# Substitutions in a minibinder against an IS200-like transposase domain

The target, a transposase IS200-like domain-containing protein from Actinomycetota: MQCRGTRKSVFSVKYHVIWCPKYRRDVLGGPIRTGLEQIVGDVVAEFGGMVIERDTMPGHAHLLVELPPQVAVSQLVRIMKGRSSRLLRQEFAHLARMKCLWSPSWFVSTVGGASLGVVRRYVADQKFAAVRHEKAA

The starting minibinder, 69 residues long: MEELFKKIDRYIKKLKSNDISPEDQIEINNIANESFQLLEEGKLSEEDSRKLKRMAIALIVAFIQYFSQ

A model of the two together, with the target as the first chain:
Amino acid sequence: MQCRGTRKSVFSVKYHVIWCPKYRRDVLGGPIRTGLEQIVGDVVAEFGGMVIERDTMPGHAHLLVELPPQVAVSQLVRIMKGRSSRLLRQEFAHLARMKCLWSPSWFVSTVGGASLGVVRRYVADQKFAAVRHEKAA
Amino acid sequence: MEELFKKIDRYIKKLKSNDISPEDQIEINNIANESFQLLEEGKLSEEDSRKLKRMAIALIVAFIQYFSQ
């Protein structure tokens, strides 16, 4: 019997991803911005994705990324935040003095065509101290 | 469009004053997602697109910061 052709589905999903340094610190400028954008590009490539747009401001990062459908965007974000925190804190002393580089919360929105089932993903830090600060008991 | 901009501005103020109910959180997510959908559709004037992108990102940043207190 012979090969009956490949049955691979080829499609991808685009995401807007936004995240911020902890404590509202405006640290993502200059060489730090350059380093962050390089790390983000490397991680996206490891996941088989493509960076469509990056817009890094001192106080937040915005990524428009295309990922294979089997890739969990939450895992991409976790690796980007973890690796960038480790590598940038090794390179830049003032980042090393921060207890945390990144806010634990982040935002994601899917971007699609006409058949888009809008699945907005809010990543509330369910275990985060902000919830503890709000609760009455 | 003007109603959407006013709504975004209202929620940014509520976030910064720590005046957000669980229902408000759902609505903020809806507004943010609707804003990016409108931007992707490409049917807005150039002026409205720039203003919406700026305001939507400001809303989202305020939202992230609200959870990071």

The site is a set of target strands bearing His16, Ile18, His60, His62 and Phe107, bordered by loops carrying Cys20, Arg24 and Ser103 through Trp106. The binder meets it with its second and third helices. Every structure and outcome here is computed rather than measured.

## N33W, Y66H and S68W

Q: Binder Asn33 hydrogen-bonds to target Ser109 and touches Arg120, binder Tyr66 has no steady contact, and binder Ser68 hydrogen-bonds to target Ser103. What's the likely effect of N33W, Y66H and S68W together?

A: A predicted loss in binding. The pose shifts, with Trp33 against target Leu116, His66 grazing Arg24, and Trp68 against Ser105 and Lys127. Losing both hydrogen bonds may be the cost, but no single substitution can be blamed. The starting design remains the current lead.

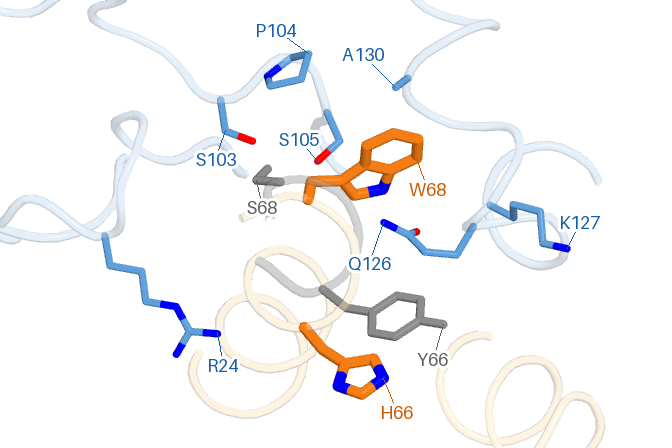
S68W and Y66H, with old side chains gray, new ones orange, and target residues including Arg24, Ser103 and Lys127 blue. The close-ups each come from a single predicted structure, whose polar contacts are dashed; the text goes by what most predictions agree on, which may be fewer bonds.

## N29D

Q: Binder Asn29, in helix 2, grazes target Phe107 and Arg120. Does N29D help or harm binding?

A: Neither, by prediction. The pose shifts and Asp29 finds no steady partner, suggesting those light contacts matter little.

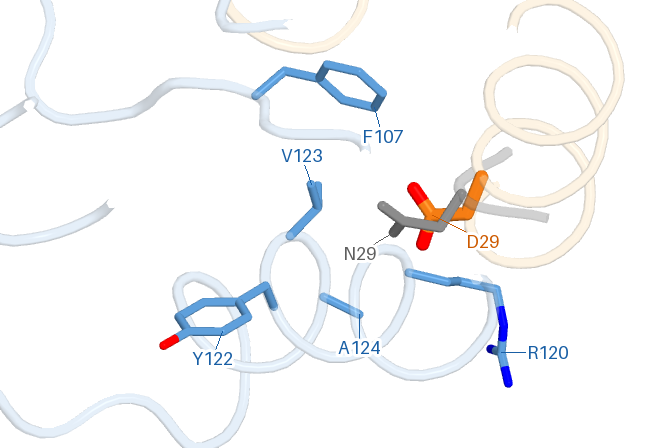
N29D near target Phe107, Arg120 and Val123.

## K43L

Q: Binder Lys43 sits in a loop without steady target contact. What happens to affinity with K43L?

A: Predicted affinity holds steady. Although the pose moves, leucine also stays off the target, which probably explains the indifference.

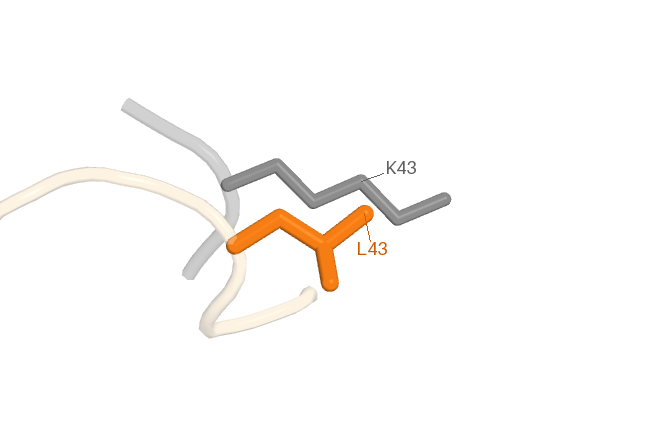
K43L, with no target residue close enough to draw.

## A32Q

Q: Binder Ala32, in helix 2, rests against target Phe107. Is the A32Q design predicted to be the better binder?

A: No, predicted worse. Gln32 trades that packing for a hydrogen bond to target Tyr122, while binder Asn33 loses its bond to Ser109 and binder Phe36 leaves Ile18. The longer side chain seems to unseat its neighbours.

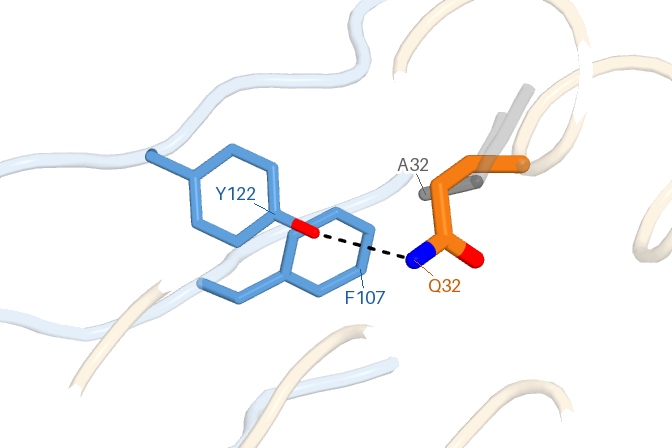
A32Q with target Phe107 and Tyr122.

## A32L

Q: What's the likely effect of A32L, which replaces the same alanine against target Phe107 with a larger nonpolar residue?

A: A loss in predicted binding. Leu32 keeps Phe107 and adds a backbone hydrogen bond with target Arg121, but the pose shifts and the same neighbouring contacts disappear. With polar and nonpolar replacements both faring worse, size is the likely problem.

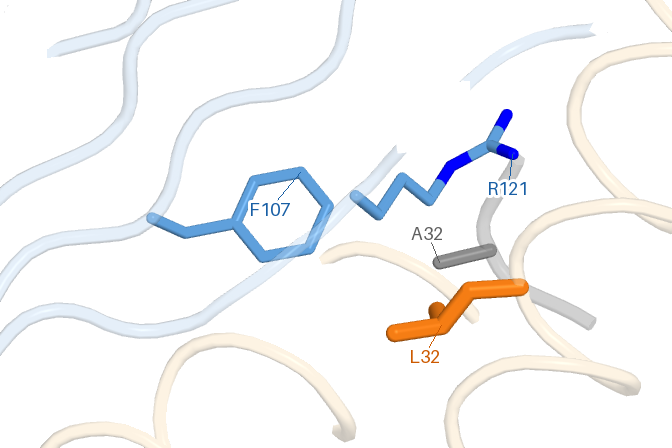
A32L with target Phe107 and Arg121.

## Q65H

Q: Binder Gln65, in helix 3, lies against target Arg24 and hydrogen-bonds to it. Does Q65H help or harm binding?

A: It is predicted to help. His65 gives up the hydrogen bond but packs against both Cys20 and Arg24 of the target. In the shifted pose, binder Lys53 gains a salt bridge to target Asp55. The flat ring may fit this loop better. This design becomes the current lead.

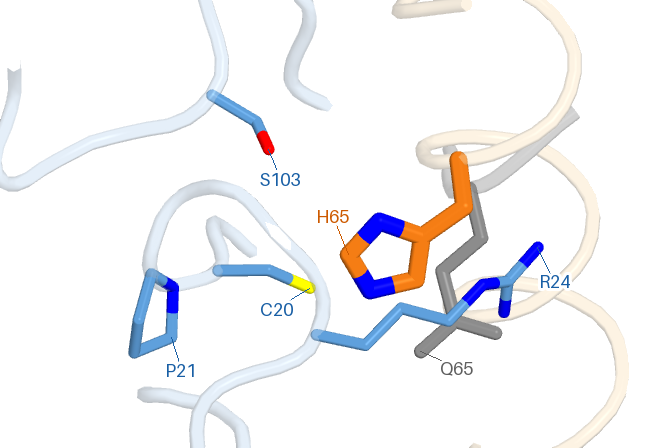
Q65H among target Cys20, Pro21, Arg24 and Ser103.

## N29R

Q: Binder Asn29 now brushes target Phe107, Arg121, Val123 and Phe128. What happens to affinity with N29R?

A: Computed affinity stays about level. Arg29 reaches target Ala130 and binder Phe36 picks up target Ser109, apparently without net benefit.

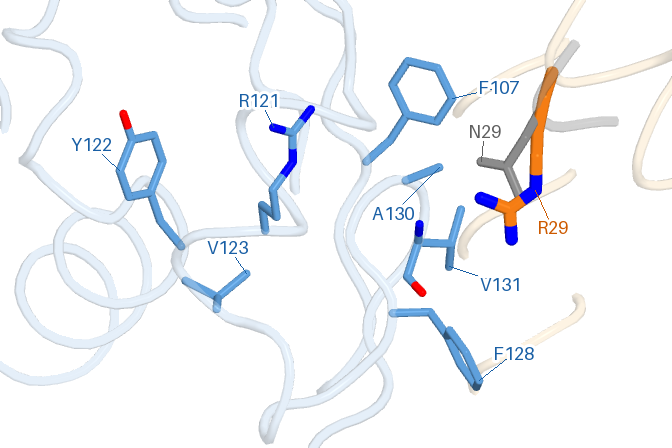
N29R near target Phe107, Val123, Phe128 and Ala130.

## F36Y, F67W and S68T

Q: Binder Phe36 covers target His16, Ile18 and Phe107, binder Phe67 meets target Phe128, and binder Ser68 skims target Ser103 through Ser105. Is a design with F36Y, F67W and S68T predicted to bind better?

A: No, predicted far worse. Tyr36 loses Ile18, and the salt bridge from binder Lys53 to target Asp55 goes, although Trp67 adds target Lys127 and Thr68 touches Lys22 and hydrogen-bonds to Ser103. A hydroxyl may suit the nonpolar patch poorly, but the three effects cannot be separated.

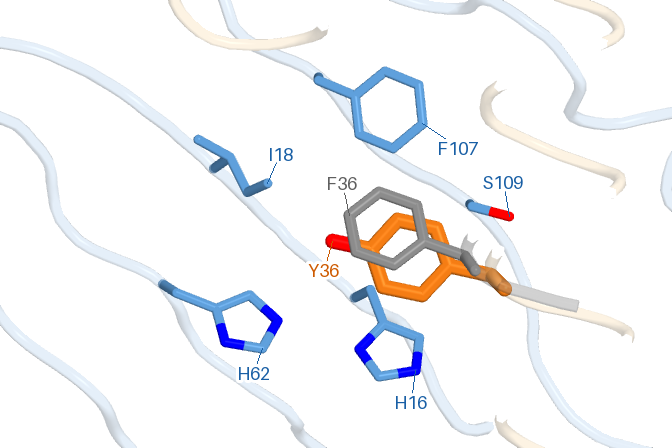
F36Y near target His16, Ile18 and Phe107.

## S68D

Q: Binder Ser68, at the end of helix 3, only skims target Ser103, Pro104 and Ser105. What's the likely effect of S68D?

A: A predicted gain in binding. Asp68 hydrogen-bonds to both serines and the Ser105 backbone, and nestles against Pro104 and Ser105. A carboxylate can accept several hydrogen bonds at once, which probably suits this donor-rich loop. The current lead now carries Q65H and S68D.

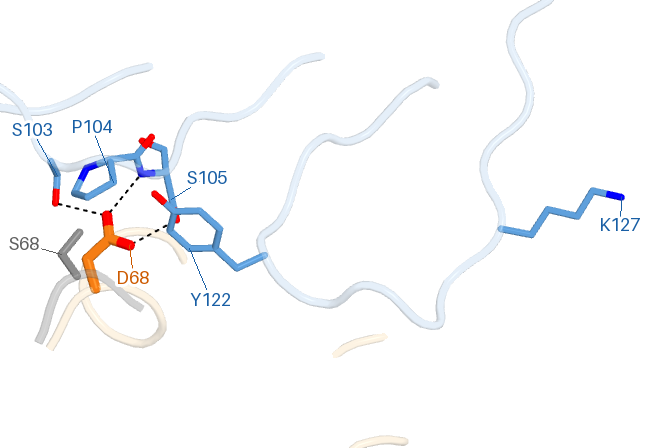
S68D beside target Ser103, Pro104 and Ser105.

## E34Y

Q: Binder Glu34, in helix 2, has no lasting target contact. Does E34Y help or harm binding?

A: Neither, in the model. Tyr34 also finds no partner. Binder Glu40 loses a salt bridge to target Lys14, suggesting that pair is dispensable.

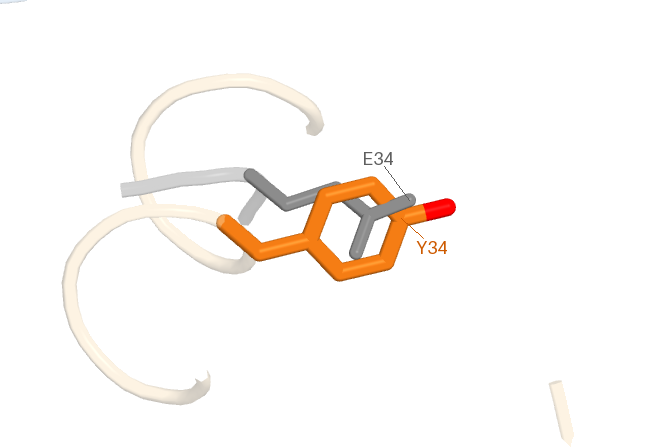
E34Y, with no target residue near enough to show.

## I31T

Q: Binder Ile31, also in helix 2, does not engage the target. What happens to affinity with I31T?

A: Modelled affinity hardly moves, probably because the smaller, more polar threonine stays outside the interface too.

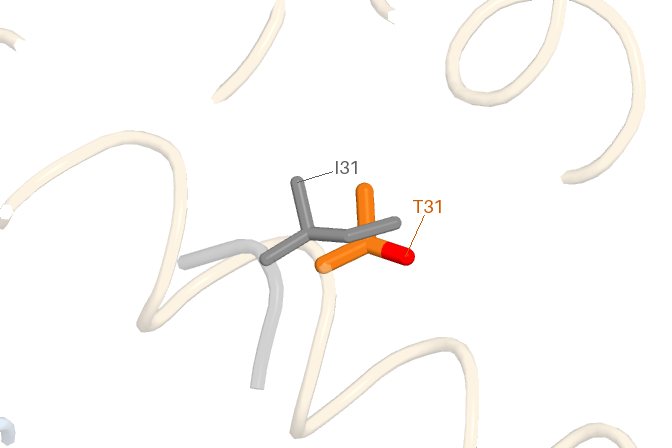
I31T, with no target residue within drawing distance.

## I60Y

Q: Binder Ile60, in helix 3, sits against target Ile18 and Phe107. Is the I60Y design predicted to be the better binder?

A: No, predicted much worse. Tyr60 keeps both partners, but the pose shifts: binder Ile57 reaches Ile18 while binder Phe36 loses Phe107. The bulky ring probably crowds a closely packed patch.

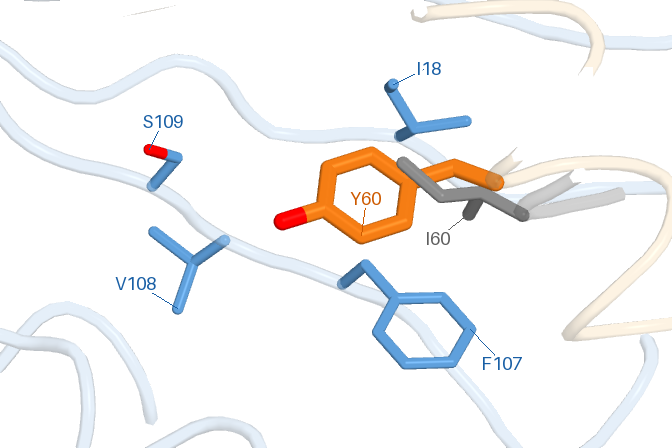
I60Y with target Ile18, Phe107, Val108 and Ser109.

## F36L

Q: Binder Phe36, in helix 2, lies over target His16, Ile18 and Phe107. What's the likely effect of F36L?

A: No real change in predicted binding. Leu36 keeps His16 and Phe107, and binder Ile57 picks up Ile18, perhaps compensating for the smaller side chain. Binder Glu40 again loses its salt bridge. The current lead keeps Phe36.

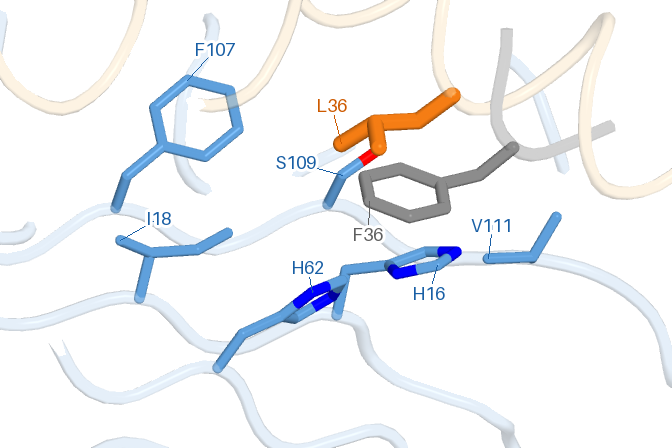
F36L near target His16, Ile18 and Phe107.

## E34Y, A62N and F67I

Q: Binder Glu34 and Ala62 lack steady target contacts, and binder Phe67 now just brushes target Ser105. Do E34Y, A62N and F67I together help or harm binding?

A: They are predicted to help. Asn62, in helix 3, hydrogen-bonds to target Arg24, Ile67 grazes Ser105 and Lys127, and Tyr34 remains unengaged. The new bond is a plausible reason, and E34Y alone changes little, but neither other substitution is tested separately. All three join the current lead.

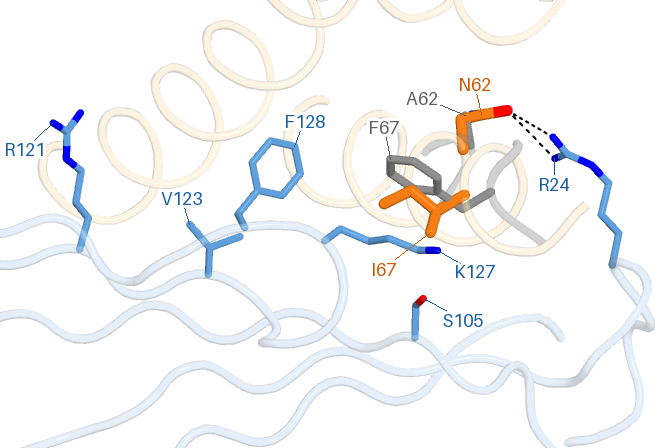
F67I and A62N near target Arg24, Ser105 and Lys127.

## I26L

Q: Binder Ile26, in helix 2, has no stable target partner. What happens to affinity with I26L?

A: Affinity is expected to hold steady. Leu26 has no partner either, and a new contact between binder Glu40 and target His16 seems to add little.

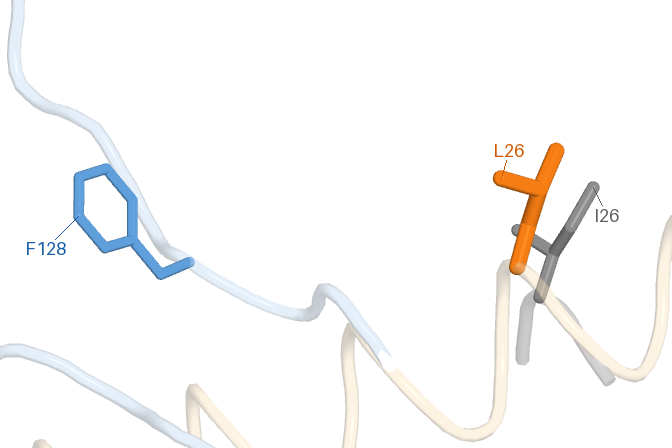
I26L with target Phe128.

## F63L

Q: Binder Phe63, in helix 3, makes no sustained target contact. Is the F63L design predicted to bind better?

A: No, predicted comparable. Leu63 makes none either, so the interface appears not to need this ring.

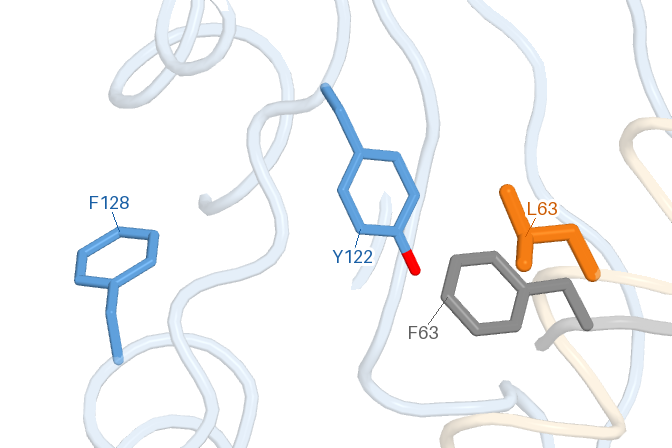
F63L with target Tyr122 and Phe128.

## I60A

Q: Binder Ile60 still presses on target Ile18 and Phe107. What's the likely effect of I60A?

A: Little change in computed binding. Ala60 retains only Phe107, while binder Ile57 gains Ile18 and binder Ile64 gains Phe107. Neighbours can apparently cover for a small residue here more easily than they make room for tyrosine. The current lead keeps Ile60.

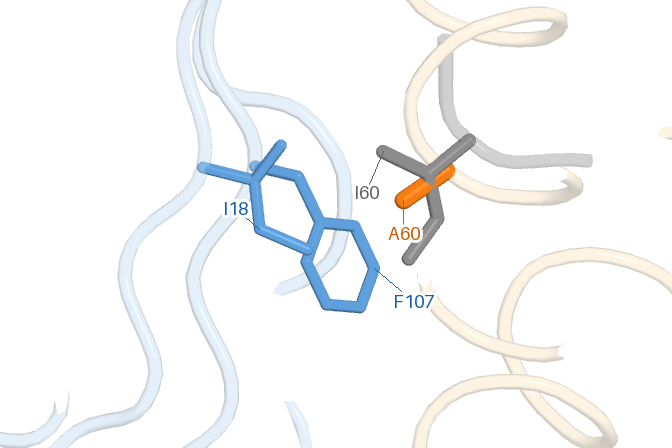
I60A with target Ile18 and Phe107.

## I26M

Q: Binder Ile26 remains without a steady target contact. Does I26M help or harm binding?

A: Neither, the prediction says. The more flexible methionine also settles on no target residue, which likely explains the result.

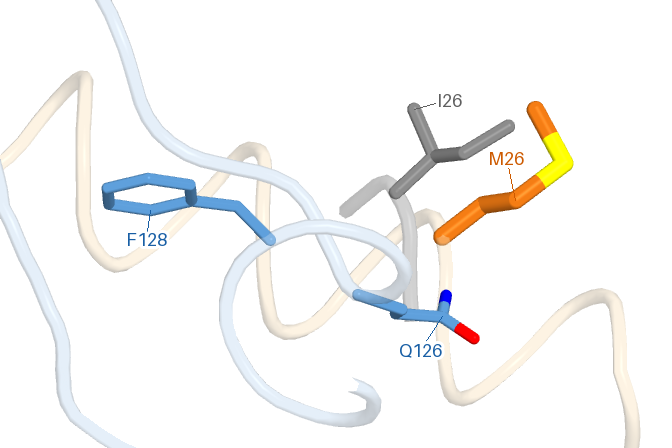
I26M with target Gln126 and Phe128.

## What this target wants from a binder

The best design carries E34Y, A62N, Q65H, F67I and S68D. It is predicted to bind far better than the start, with a confidently modelled interface.

Its sequence: MEELFKKIDRYIKKLKSNDISPEDQIEINNIANYSFQLLEEGKLSEEDSRKLKRMAIALIVNFIHYIDQ

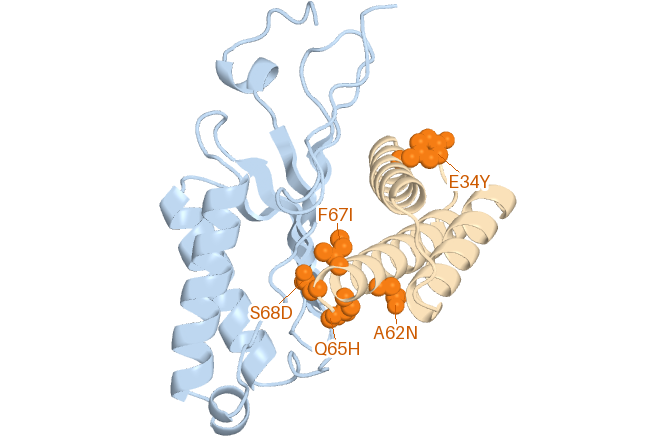
The final complex, with the target pale blue, the binder pale orange and the side chains that differ from the start as orange spheres.

The predictions favor a nonpolar centre. Binder Ala32, Phe36, Ile60 and Ile64 cover the patch around target Ile18 and Phe107, while binder Ile57 and Val61 meet target His60. Position 32 does best small, position 36 tolerates leucine, and position 60 tolerates alanine.

Around that centre, they favor polar side chains matched to the target's loops: histidine at 65 against Cys20 and Arg24, aspartate at 68 for Ser103 and Ser105, and possibly asparagine at 62 for Arg24. Binder Asn33 keeps its hydrogen bond to target Ser109, and binder Lys53 pairs with target Glu53 and Asp55.

Single substitutions at binder positions 26, 29, 31, 34, 43 and 63 make little predicted difference. The models disfavor both tryptophan-containing combinations without singling out a cause, and they most clearly advise against extra bulk beside target Phe107, whether glutamine or leucine at 32 or tyrosine at 60.